# Side-chain replacements in an antibody Fv against a *Peribacillus simplex* PRD domain-containing protein

Target, the PRD domain-containing protein: MKAMLELNHKEVKQIILKSDDEEKCREILNRLQLFITENEMQPTDVQWLSLVSHVSAMVDRSVNGEVIQGFHASLFSEVSHASIEMAEKVCGWITRLHEDEKYLLSIHFENIKNNKQ

Starting Fv, numbered sequentially along each chain: VH: DVQLQESGPSLVKPSQTLSLTCSVTGDSDLITILSWIRKFPGNRLEYMGYVTYFGKSGYNPSLKSRISITRDTSKNQYYLDLNSVTTEDTATYYCANVNLDYWGQGTLVTVSA VL: DIVLTQSPATLSVTPGNSVSLSCRASQSIDNRLHWYQQKSHESPRLLIKFASIRDSGIPSRFSGSGSGTDFTLSINSVETEDFGMYFCQQSYEELLTFGGGTKLEIK

Predicted complex (target, then binder):
Amino acid sequence: MKAMLELNHKEVKQIILKSDDEEKCREILNRLQLFITENEMQPTDVQWLSLVSHVSAMVDRSVNGEVIQGFHASLFSEVSHASIEMAEKVCGWITRLHEDEKYLLSIHFENIKNNKQ
Amino acid sequence: DVQLQESGPSLVKPSQTLSLTCSVTGDSDLITILSWIRKFPGNRLEYMGYVTYFGKSGYNPSLKSRISITRDTSKNQYYLDLNSVTTEDTATYYCANVNLDYWGQGTLVTVSA
Amino acid sequence: DIVLTQSPATLSVTPGNSVSLSCRASQSIDNRLHWYQQKSHESPRLLIKFASIRDSGIPSRFSGSGSGTDFTLSINSVETEDFGMYFCQQSYEELLTFGGGTKLEIK
Repeated sequence: MKAMLELNHKEVKQIILKSDDEEKCREILNRLQLFITENEMQPTDVQWLSLVSHVSAMVDRSVNGEVIQGFHASLFSEVSHASIEMAEKVCGWITRLHEDEKYLLSIHFENIKNNKQ
Repeated sequence: DVQLQESGPSLVKPSQTLSLTCSVTGDSDLITILSWIRKFPGNRLEYMGYVTYFGKSGYNPSLKSRISITRDTSKNQYYLDLNSVTTEDTATYYCANVNLDYWGQGTLVTVSA
Repeated sequence: DIVLTQSPATLSVTPGNSVSLSCRASQSIDNRLHWYQQKSHESPRLLIKFASIRDSGIPSRFSGSGSGTDFTLSINSVETEDFGMYFCQQSYEELLTFGGGTKLEIK
């Protein structure tokens, strides 16, 4: 678990190398790693890689000026307020994201939260 | 990068159930909500409904009594069942993500005696 | 349901000329209107999102405008690969709806 969270892990390094701005991607993923640790979250290896891949794509959209297509927020009514709030904080680290980004990201936090049922 | 692929019968008889599968390969994490859309002969598009990552489904009211959209997360597969079909259900069926920016290639289903 | 009405149903144009396609919503949908292109035997391709934002890789000759109920897709200097069907789609409600389409064909 802890070794996977480090950005030097093989699979995380591959995601960073493929990003459109490696330095910015690494900066944001460092913050994400600390955020996960500070909030005592325990993602599985698969959940962590999925989250890293998603956040890397958010950074790419920011760098390229791309915006996700819209959807209605009610599609995410099953996601807890806490998970949306965590997603909103992470989205706040990245400029020029559409307001709906928090809903897509919130799925990842909701999945991690459900590990503790 | 993600790929969506529809599969199932190309011919279904009236009154039967049309059953289709959408298989997701590649970066399946890009698919958080899966939608089904169909295109009728004459180029009209109809949004049929969706299933969310957590299993909630929503359907077009015109299909609500006949439609079921479900998922199997262990197989990265999504399913469309449309009951009691008629010739008016002849269409090309697509699966797509919530944003409708990733689409399958589509599969033509003909409903005929 | 939100009805999207596209006009004209068919638009004939000589390559090199510019055209505008209309989409009108039955109620205000703010800027939650998106445009798709579909060529024969292909899946729909997203062109414009949120009324005016081009999707990645879409040529600059495509532009969108409008808000509320009236929306326009403009194609400056139409190229031969642009011929096909064009659909608008709203994401204001959970139930997504599409316009009836405009066929862009060679004059």

All structures and binding outcomes were predicted computationally, and none was measured.

## Light R32Y

With the starting design as the baseline, light R32Y kept predicted affinity about level. In CDR-L1, the arginine had hydrogen-bonded to the backbone of target F71 and formed salt bridges with target E99 and D100, whereas tyrosine rested against target G70. Elsewhere, heavy T32 gained contact with target F76 and L104, while heavy T52 and light S56 lost hydrogen bonds. The salt bridges appeared dispensable, or their loss was offset. The starting sequence remained the working design.

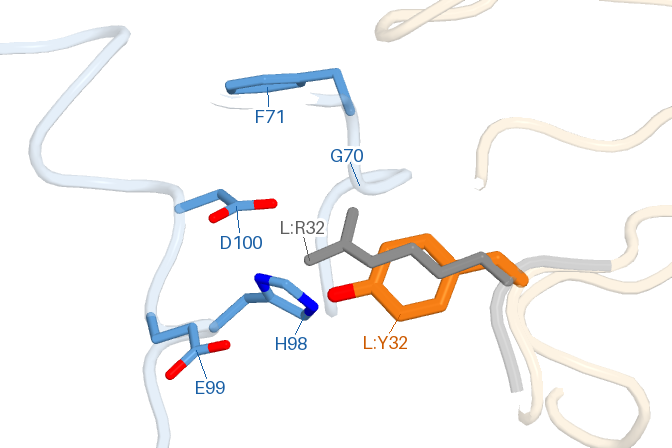
Light R32Y near target G70, F71, E99 and D100, with the old side chain gray, the new one orange and target residues blue. Each close-up shows one of several predicted models, with close polar atoms joined by dashes; a bond that most other predictions lack is treated as absent in the text.

## Heavy N99R

With heavy N99R applied, predicted binding was sharply reduced. The CDR-H3 asparagine had lain against target Q69 and F71, its backbone hydrogen-bonded to Q69. The candidate could not be placed reliably on the target, so its contacts were unknown. A long, charged side chain may have been hard to accommodate against this target loop.

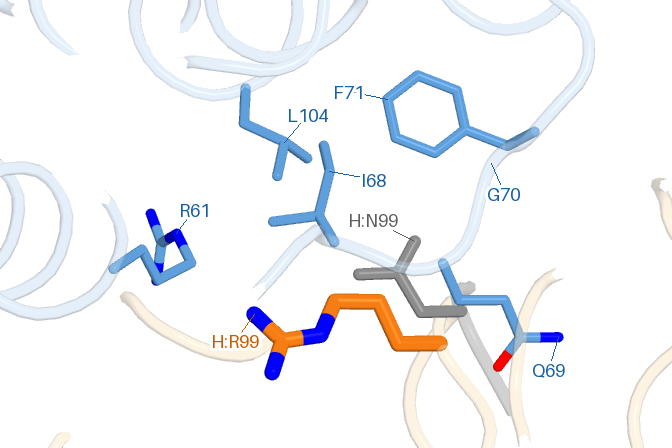
Heavy N99R beside target I68, Q69, G70 and F71.

## Heavy D29S, I33Y, Y53R and F54Y

The candidate with heavy D29S, I33Y, Y53R and F54Y was predicted to underperform the working design by a wide margin. In CDR-H1, heavy D29 had hydrogen-bonded to target S50, and heavy I33 had met target L75 and F76. In CDR-H2, heavy Y53 and F54 had both covered target I107. Added bulk and polarity may have disturbed these hydrophobic contacts, but no dependable complex emerged and no single replacement could be blamed.

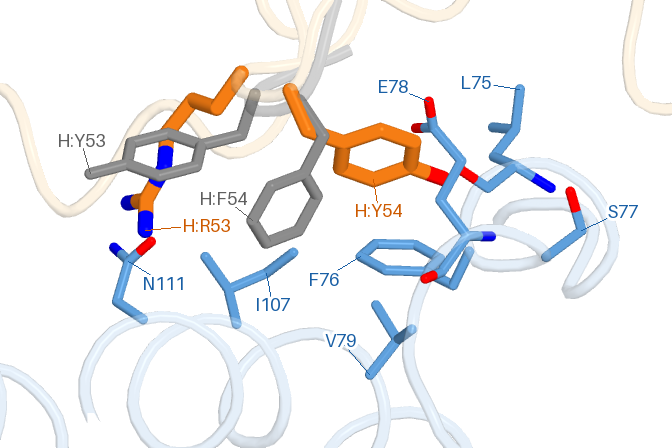
Heavy F54Y and Y53R, laid onto the earlier design's pose, near target E78, I107 and N111.

## Heavy T52A, Y53W and L100I with light I53V

Together, heavy T52A, Y53W and L100I and light I53V greatly reduced predicted binding. Heavy T52 had hydrogen-bonded to target E78, and heavy Y53 to target N111, and both replacements removed a hydroxyl. The others were conservative changes where heavy L100 had grazed target Q69 and light I53 had touched target V67. The candidate's placement was too uncertain to reveal which mattered.

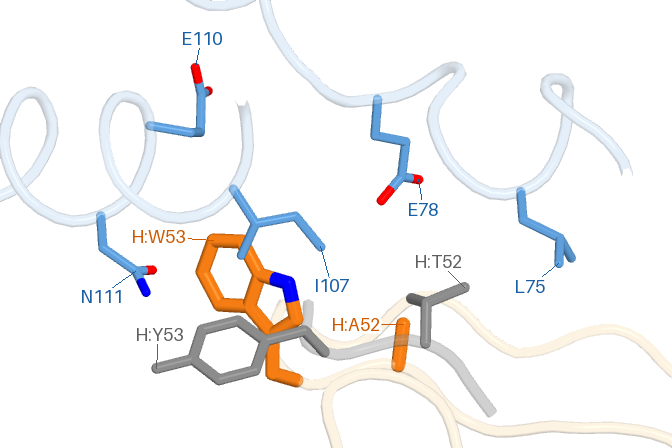
Heavy Y53W and T52A near target L75, E78, I107 and N111.

## Heavy K56H

Relative to the working design, heavy K56H lowered predicted affinity. The CDR-H2 lysine had hydrogen-bonded to target S77 and the backbone of target S74, while its own backbone bonded to target E78. Histidine merely leaned against E78. The hydrogen bonds from heavy T52 to target E78 and heavy N99 to target Q69 also disappeared. Shorter and mostly uncharged, histidine probably lacked the reach to serve this polar stretch.

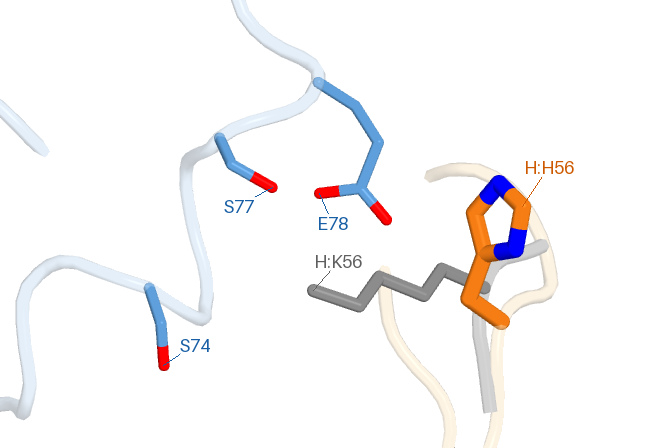
Heavy K56H beside target S74, S77 and E78.

## Heavy Y50V

With heavy Y50V in place, binding was expected to weaken. Both tyrosine and valine contacted target L75 from CDR-H2, but the surroundings changed. Heavy T52 now touched that leucine and heavy I33 no longer did, while heavy K56 lost its backbone bond to target E78. The aromatic ring may have filled space that held its neighbours in position.

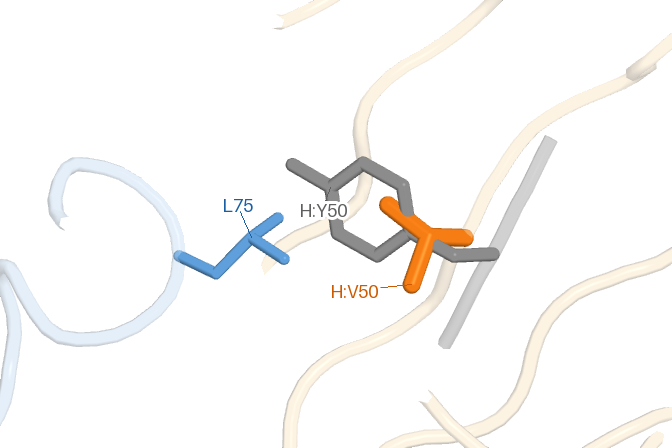
Heavy Y50V beside target L75.

## Heavy V98Y

The candidate with heavy V98Y outbound the working design in the prediction. Valine in CDR-H3 had touched only target F71, whereas tyrosine spanned F71 and L75. Heavy D29 also gained hydrogen bonds to target H54 and H108, although light R32 lost its bonds to target F71 and D100. The larger ring plausibly covered the hydrophobic patch more completely. This candidate became the working design.

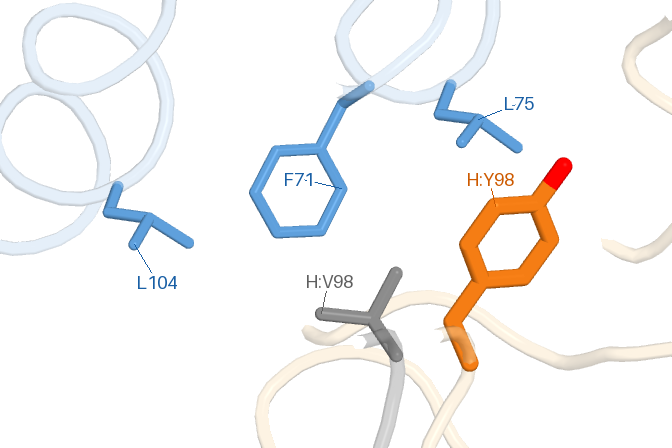
Heavy V98Y near target F71, L75 and L104.

## Heavy T32V, T52R and K56R with light E93K

The combined effect of heavy T32V, T52R and K56R and light E93K was to boost predicted binding. Heavy T32 in CDR-H1 had touched target I107, and valine, similar in shape but nonpolar, added target F76 and L104. Heavy T52 had by now only skimmed the target, whereas arginine lay along target L75 and hydrogen-bonded to target S77 and the S74 backbone. Heavy R56 kept the lysine's contacts with target E78 but not its bond to S74. Light position 93 stayed marginal, near target H72.

Better hydrophobic coverage and longer polar reach were both plausible causes, though neither was isolated. All four replacements entered the working design.

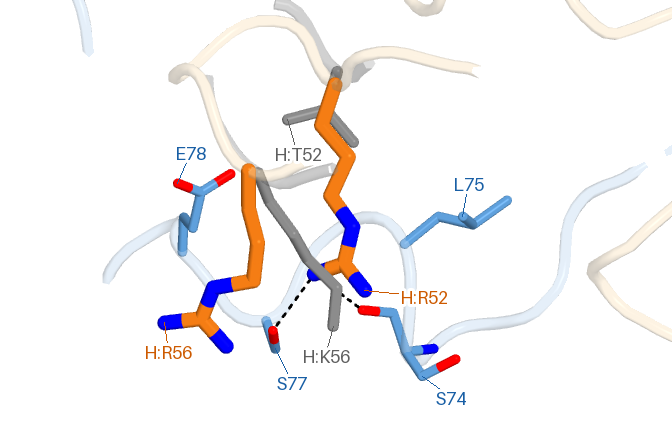
Heavy K56R and T52R beside target S74, L75, S77 and E78.

## Heavy I33V

Against this updated baseline, heavy I33V lowered predicted affinity. Isoleucine had reached target L75 and F76, but valine, one carbon smaller, retained only L75. Neighbouring heavy V32 exchanged contact with target I107 for F71. The patch seemed sensitive to even a small loss of side-chain volume, and isoleucine was retained.

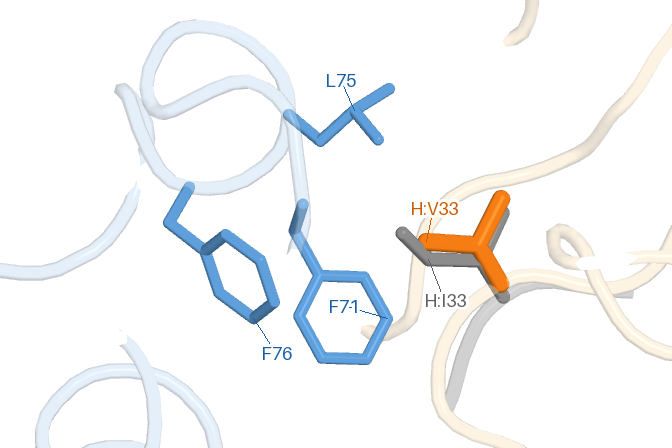
Heavy I33V near target F71, L75 and F76.

## Heavy N99L

With heavy N99L applied, predicted binding was enhanced. Asparagine had by this stage contacted only target Q69, whereas leucine lay along Q69, G70 and F71. Heavy V32 gained target F71 and heavy Y98 gained target H72, although backbone hydrogen bonds from heavy R56 and light Y92 were lost. Considered alongside the earlier arginine, this suggested that the site suited a nonpolar side chain of moderate size. The leucine was carried forward.

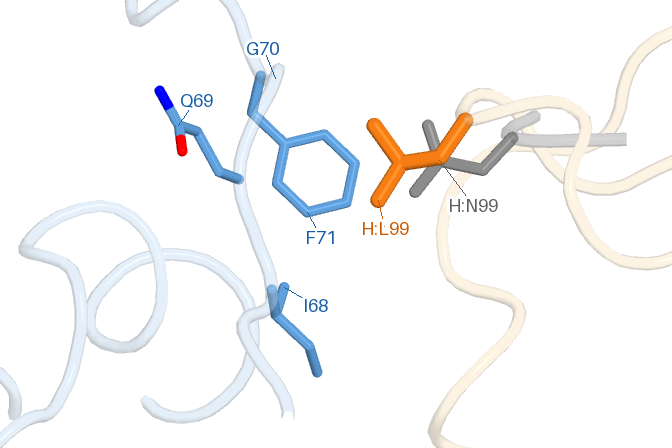
Heavy N99L beside target I68, Q69, G70 and F71.

## Heavy F54L with light R32K, S91Y and Y92F

The candidate with heavy F54L and light R32K, S91Y and Y92F fell far short of the working design in predicted binding. Heavy F54 had spanned target E78, V79, I107 and E110, but leucine kept only E78. In CDR-L3, light Y91 met target G70 and F71, and the backbone bond to target H72 passed from light position 91 to 92. Light K32 made no lasting contact.

The Fv also settled differently, and heavy V32 lost target F71, F76 and L104. This loss of hydrophobic coverage may have explained the decline, but it could not be traced to one replacement.

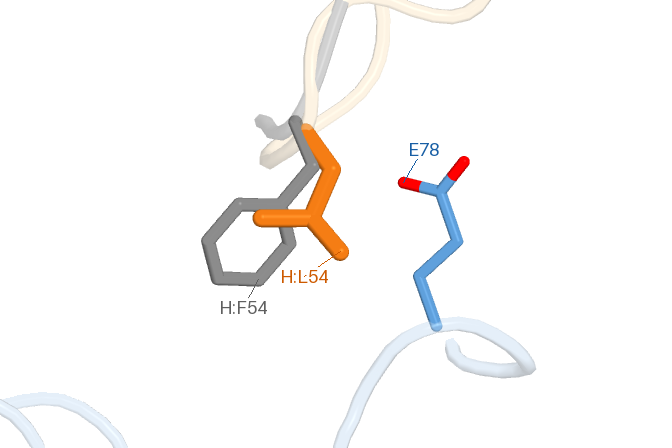
Heavy F54L beside target E78, with the old binder laid onto the new pose.

## Light F50Y

What light F50Y did was cut predicted binding severely. The CDR-L2 phenylalanine had rested on target Q69. Tyrosine kept that contact and added a hydrogen bond to the backbone of target G70, but heavy L99 lost G70 and heavy V32 lost target F71. The hydroxyl may have disturbed the loop's fit against the heavy chain, although such modest changes did not fully explain so large a drop.

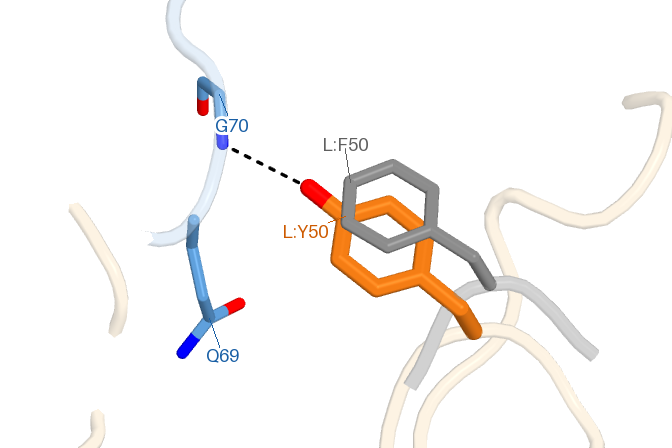
Light F50Y beside target Q69 and G70.

## Heavy D29Q, I33W and R56K with light R32Q

Compared with the working design, heavy D29Q, I33W and R56K with light R32Q greatly lowered predicted affinity. Heavy D29 had hydrogen-bonded to target H54 and H108, while glutamine only touched H54. Heavy W33 bonded to the backbone of target L75 but gave up the isoleucine's contacts with target F71 and F76. Heavy K56 lacked the arginine's salt bridge to target E78, and light Q32 had no persistent partner.

The Fv moved on the target, and heavy V32, Y50 and R52 each lost an interaction. Crowding by tryptophan was one possible cause, inseparable from the polar losses.

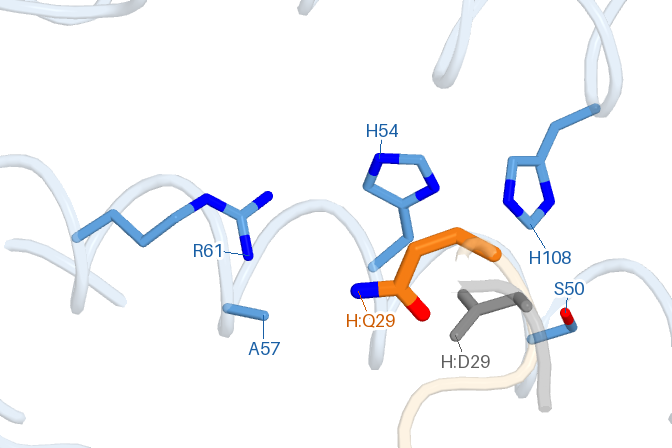
Heavy D29Q near target S50, H54 and H108.

## Heavy Y50W, F54Y and L99F with light Y92I

With heavy Y50W, F54Y and L99F and light Y92I applied, binding was predicted to be much weaker. The heavy-chain replacements enlarged side chains already in contact with target L75, I107 and F71, respectively, whereas light Y92 had only brushed target H72. Overfilling was conceivable, but the candidate had no well-defined binding position from which to judge.

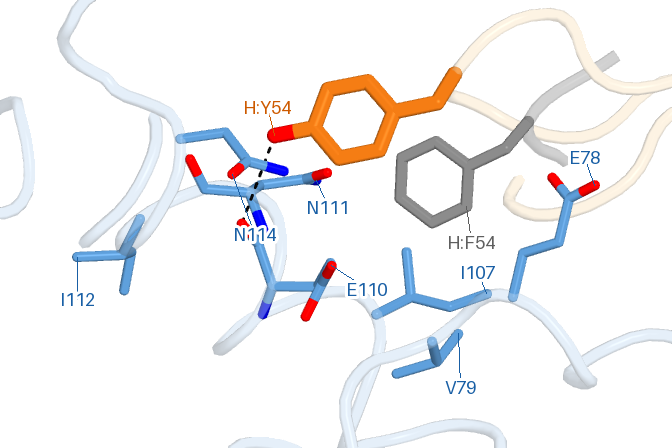
Heavy F54Y near target E78, V79, I107 and E110.

## Heavy R52Y

The candidate with heavy R52Y was predicted to bind far less well than the working design, and no trustworthy complex was obtained. Arginine had combined contact with target L75 and hydrogen bonds to target S74 and S77. A rigid ring probably could not follow the same path. Threonine had been tolerated in earlier designs, so poor fit may have mattered as much as the lost bonds.

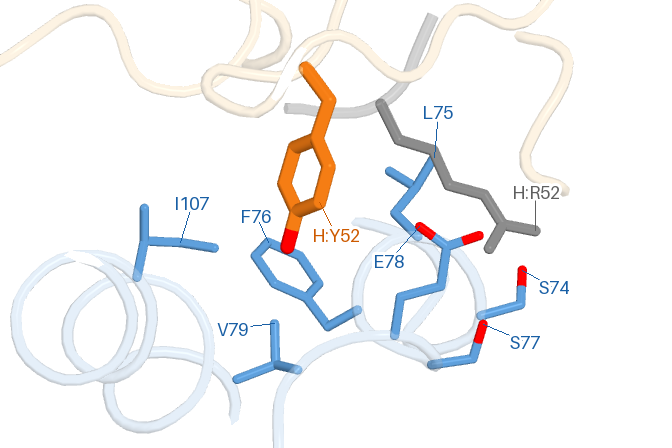
Heavy R52Y near target S74, L75, S77 and E78.

## Heavy I31P, R52T and L99I with light E94K

The joint effect of heavy I31P, R52T and L99I and light E94K was a steep fall in predicted binding. Heavy I31 had made no consistent contact, though proline could have reshaped CDR-H1. Heavy R52T removed the side chain that reached target S74 and S77, and heavy L99I changed the branching beside target Q69 to F71. Light E94K reversed the charge of a residue that had touched target H72 and L75 and hydrogen-bonded to S74. The arrangement of the complex was uncertain, leaving the cause unresolved.

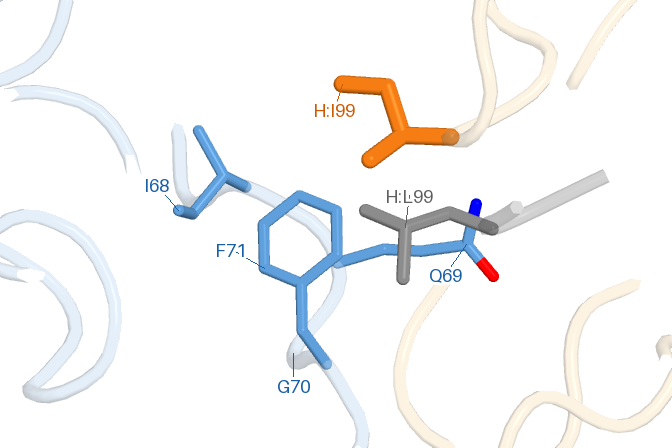
Heavy L99I beside target I68, Q69, G70 and F71.

## The final design and the target's preferences

The best design carried heavy T32V, T52R, K56R, V98Y and N99L with light E93K. It had a confidently modelled interface and was predicted to bind far better than the starting Fv.

Final sequence: VH: DVQLQESGPSLVKPSQTLSLTCSVTGDSDLIVILSWIRKFPGNRLEYMGYVRYFGRSGYNPSLKSRISITRDTSKNQYYLDLNSVTTEDTATYYCANYLLDYWGQGTLVTVSA VL: DIVLTQSPATLSVTPGNSVSLSCRASQSIDNRLHWYQQKSHESPRLLIKFASIRDSGIPSRFSGSGSGTDFTLSINSVETEDFGMYFCQQSYKELLTFGGGTKLEIK

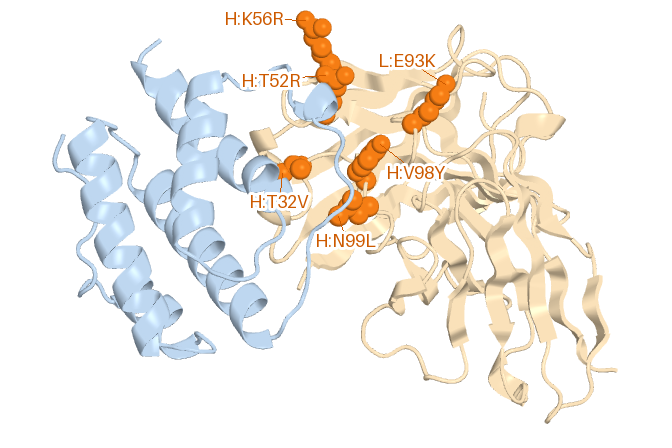
The whole final complex, with the target pale blue, the binder pale orange and side chains that differ from the start as orange spheres.

The predictions favored close hydrophobic coverage of target F71, L75 and F76, mainly by the heavy chain. Single replacements supported tyrosine over valine at heavy 50 and 98, isoleucine over valine at heavy 33, and leucine over asparagine at heavy 99. Heavy V32, introduced as part of a group, extended this coverage to target L104.

Along target S74 to E78, the predictions favored long, basic side chains, with heavy R52 donating hydrogen bonds and heavy R56 pairing with E78. The best design also kept aromatic heavy Y53 and F54 over target I107, acidic heavy D29 at target H54 and H108, and light E94 at target S74, although none was tested alone. The light R32 salt bridges seemed unnecessary.

The predictions argued against arginine at heavy 99, tyrosine at heavy 52, histidine at heavy 56 and a hydroxyl on light F50. They also discouraged shrinking the side chains around target L75, or accepting a new hydrogen bond at the expense of hydrophobic fit.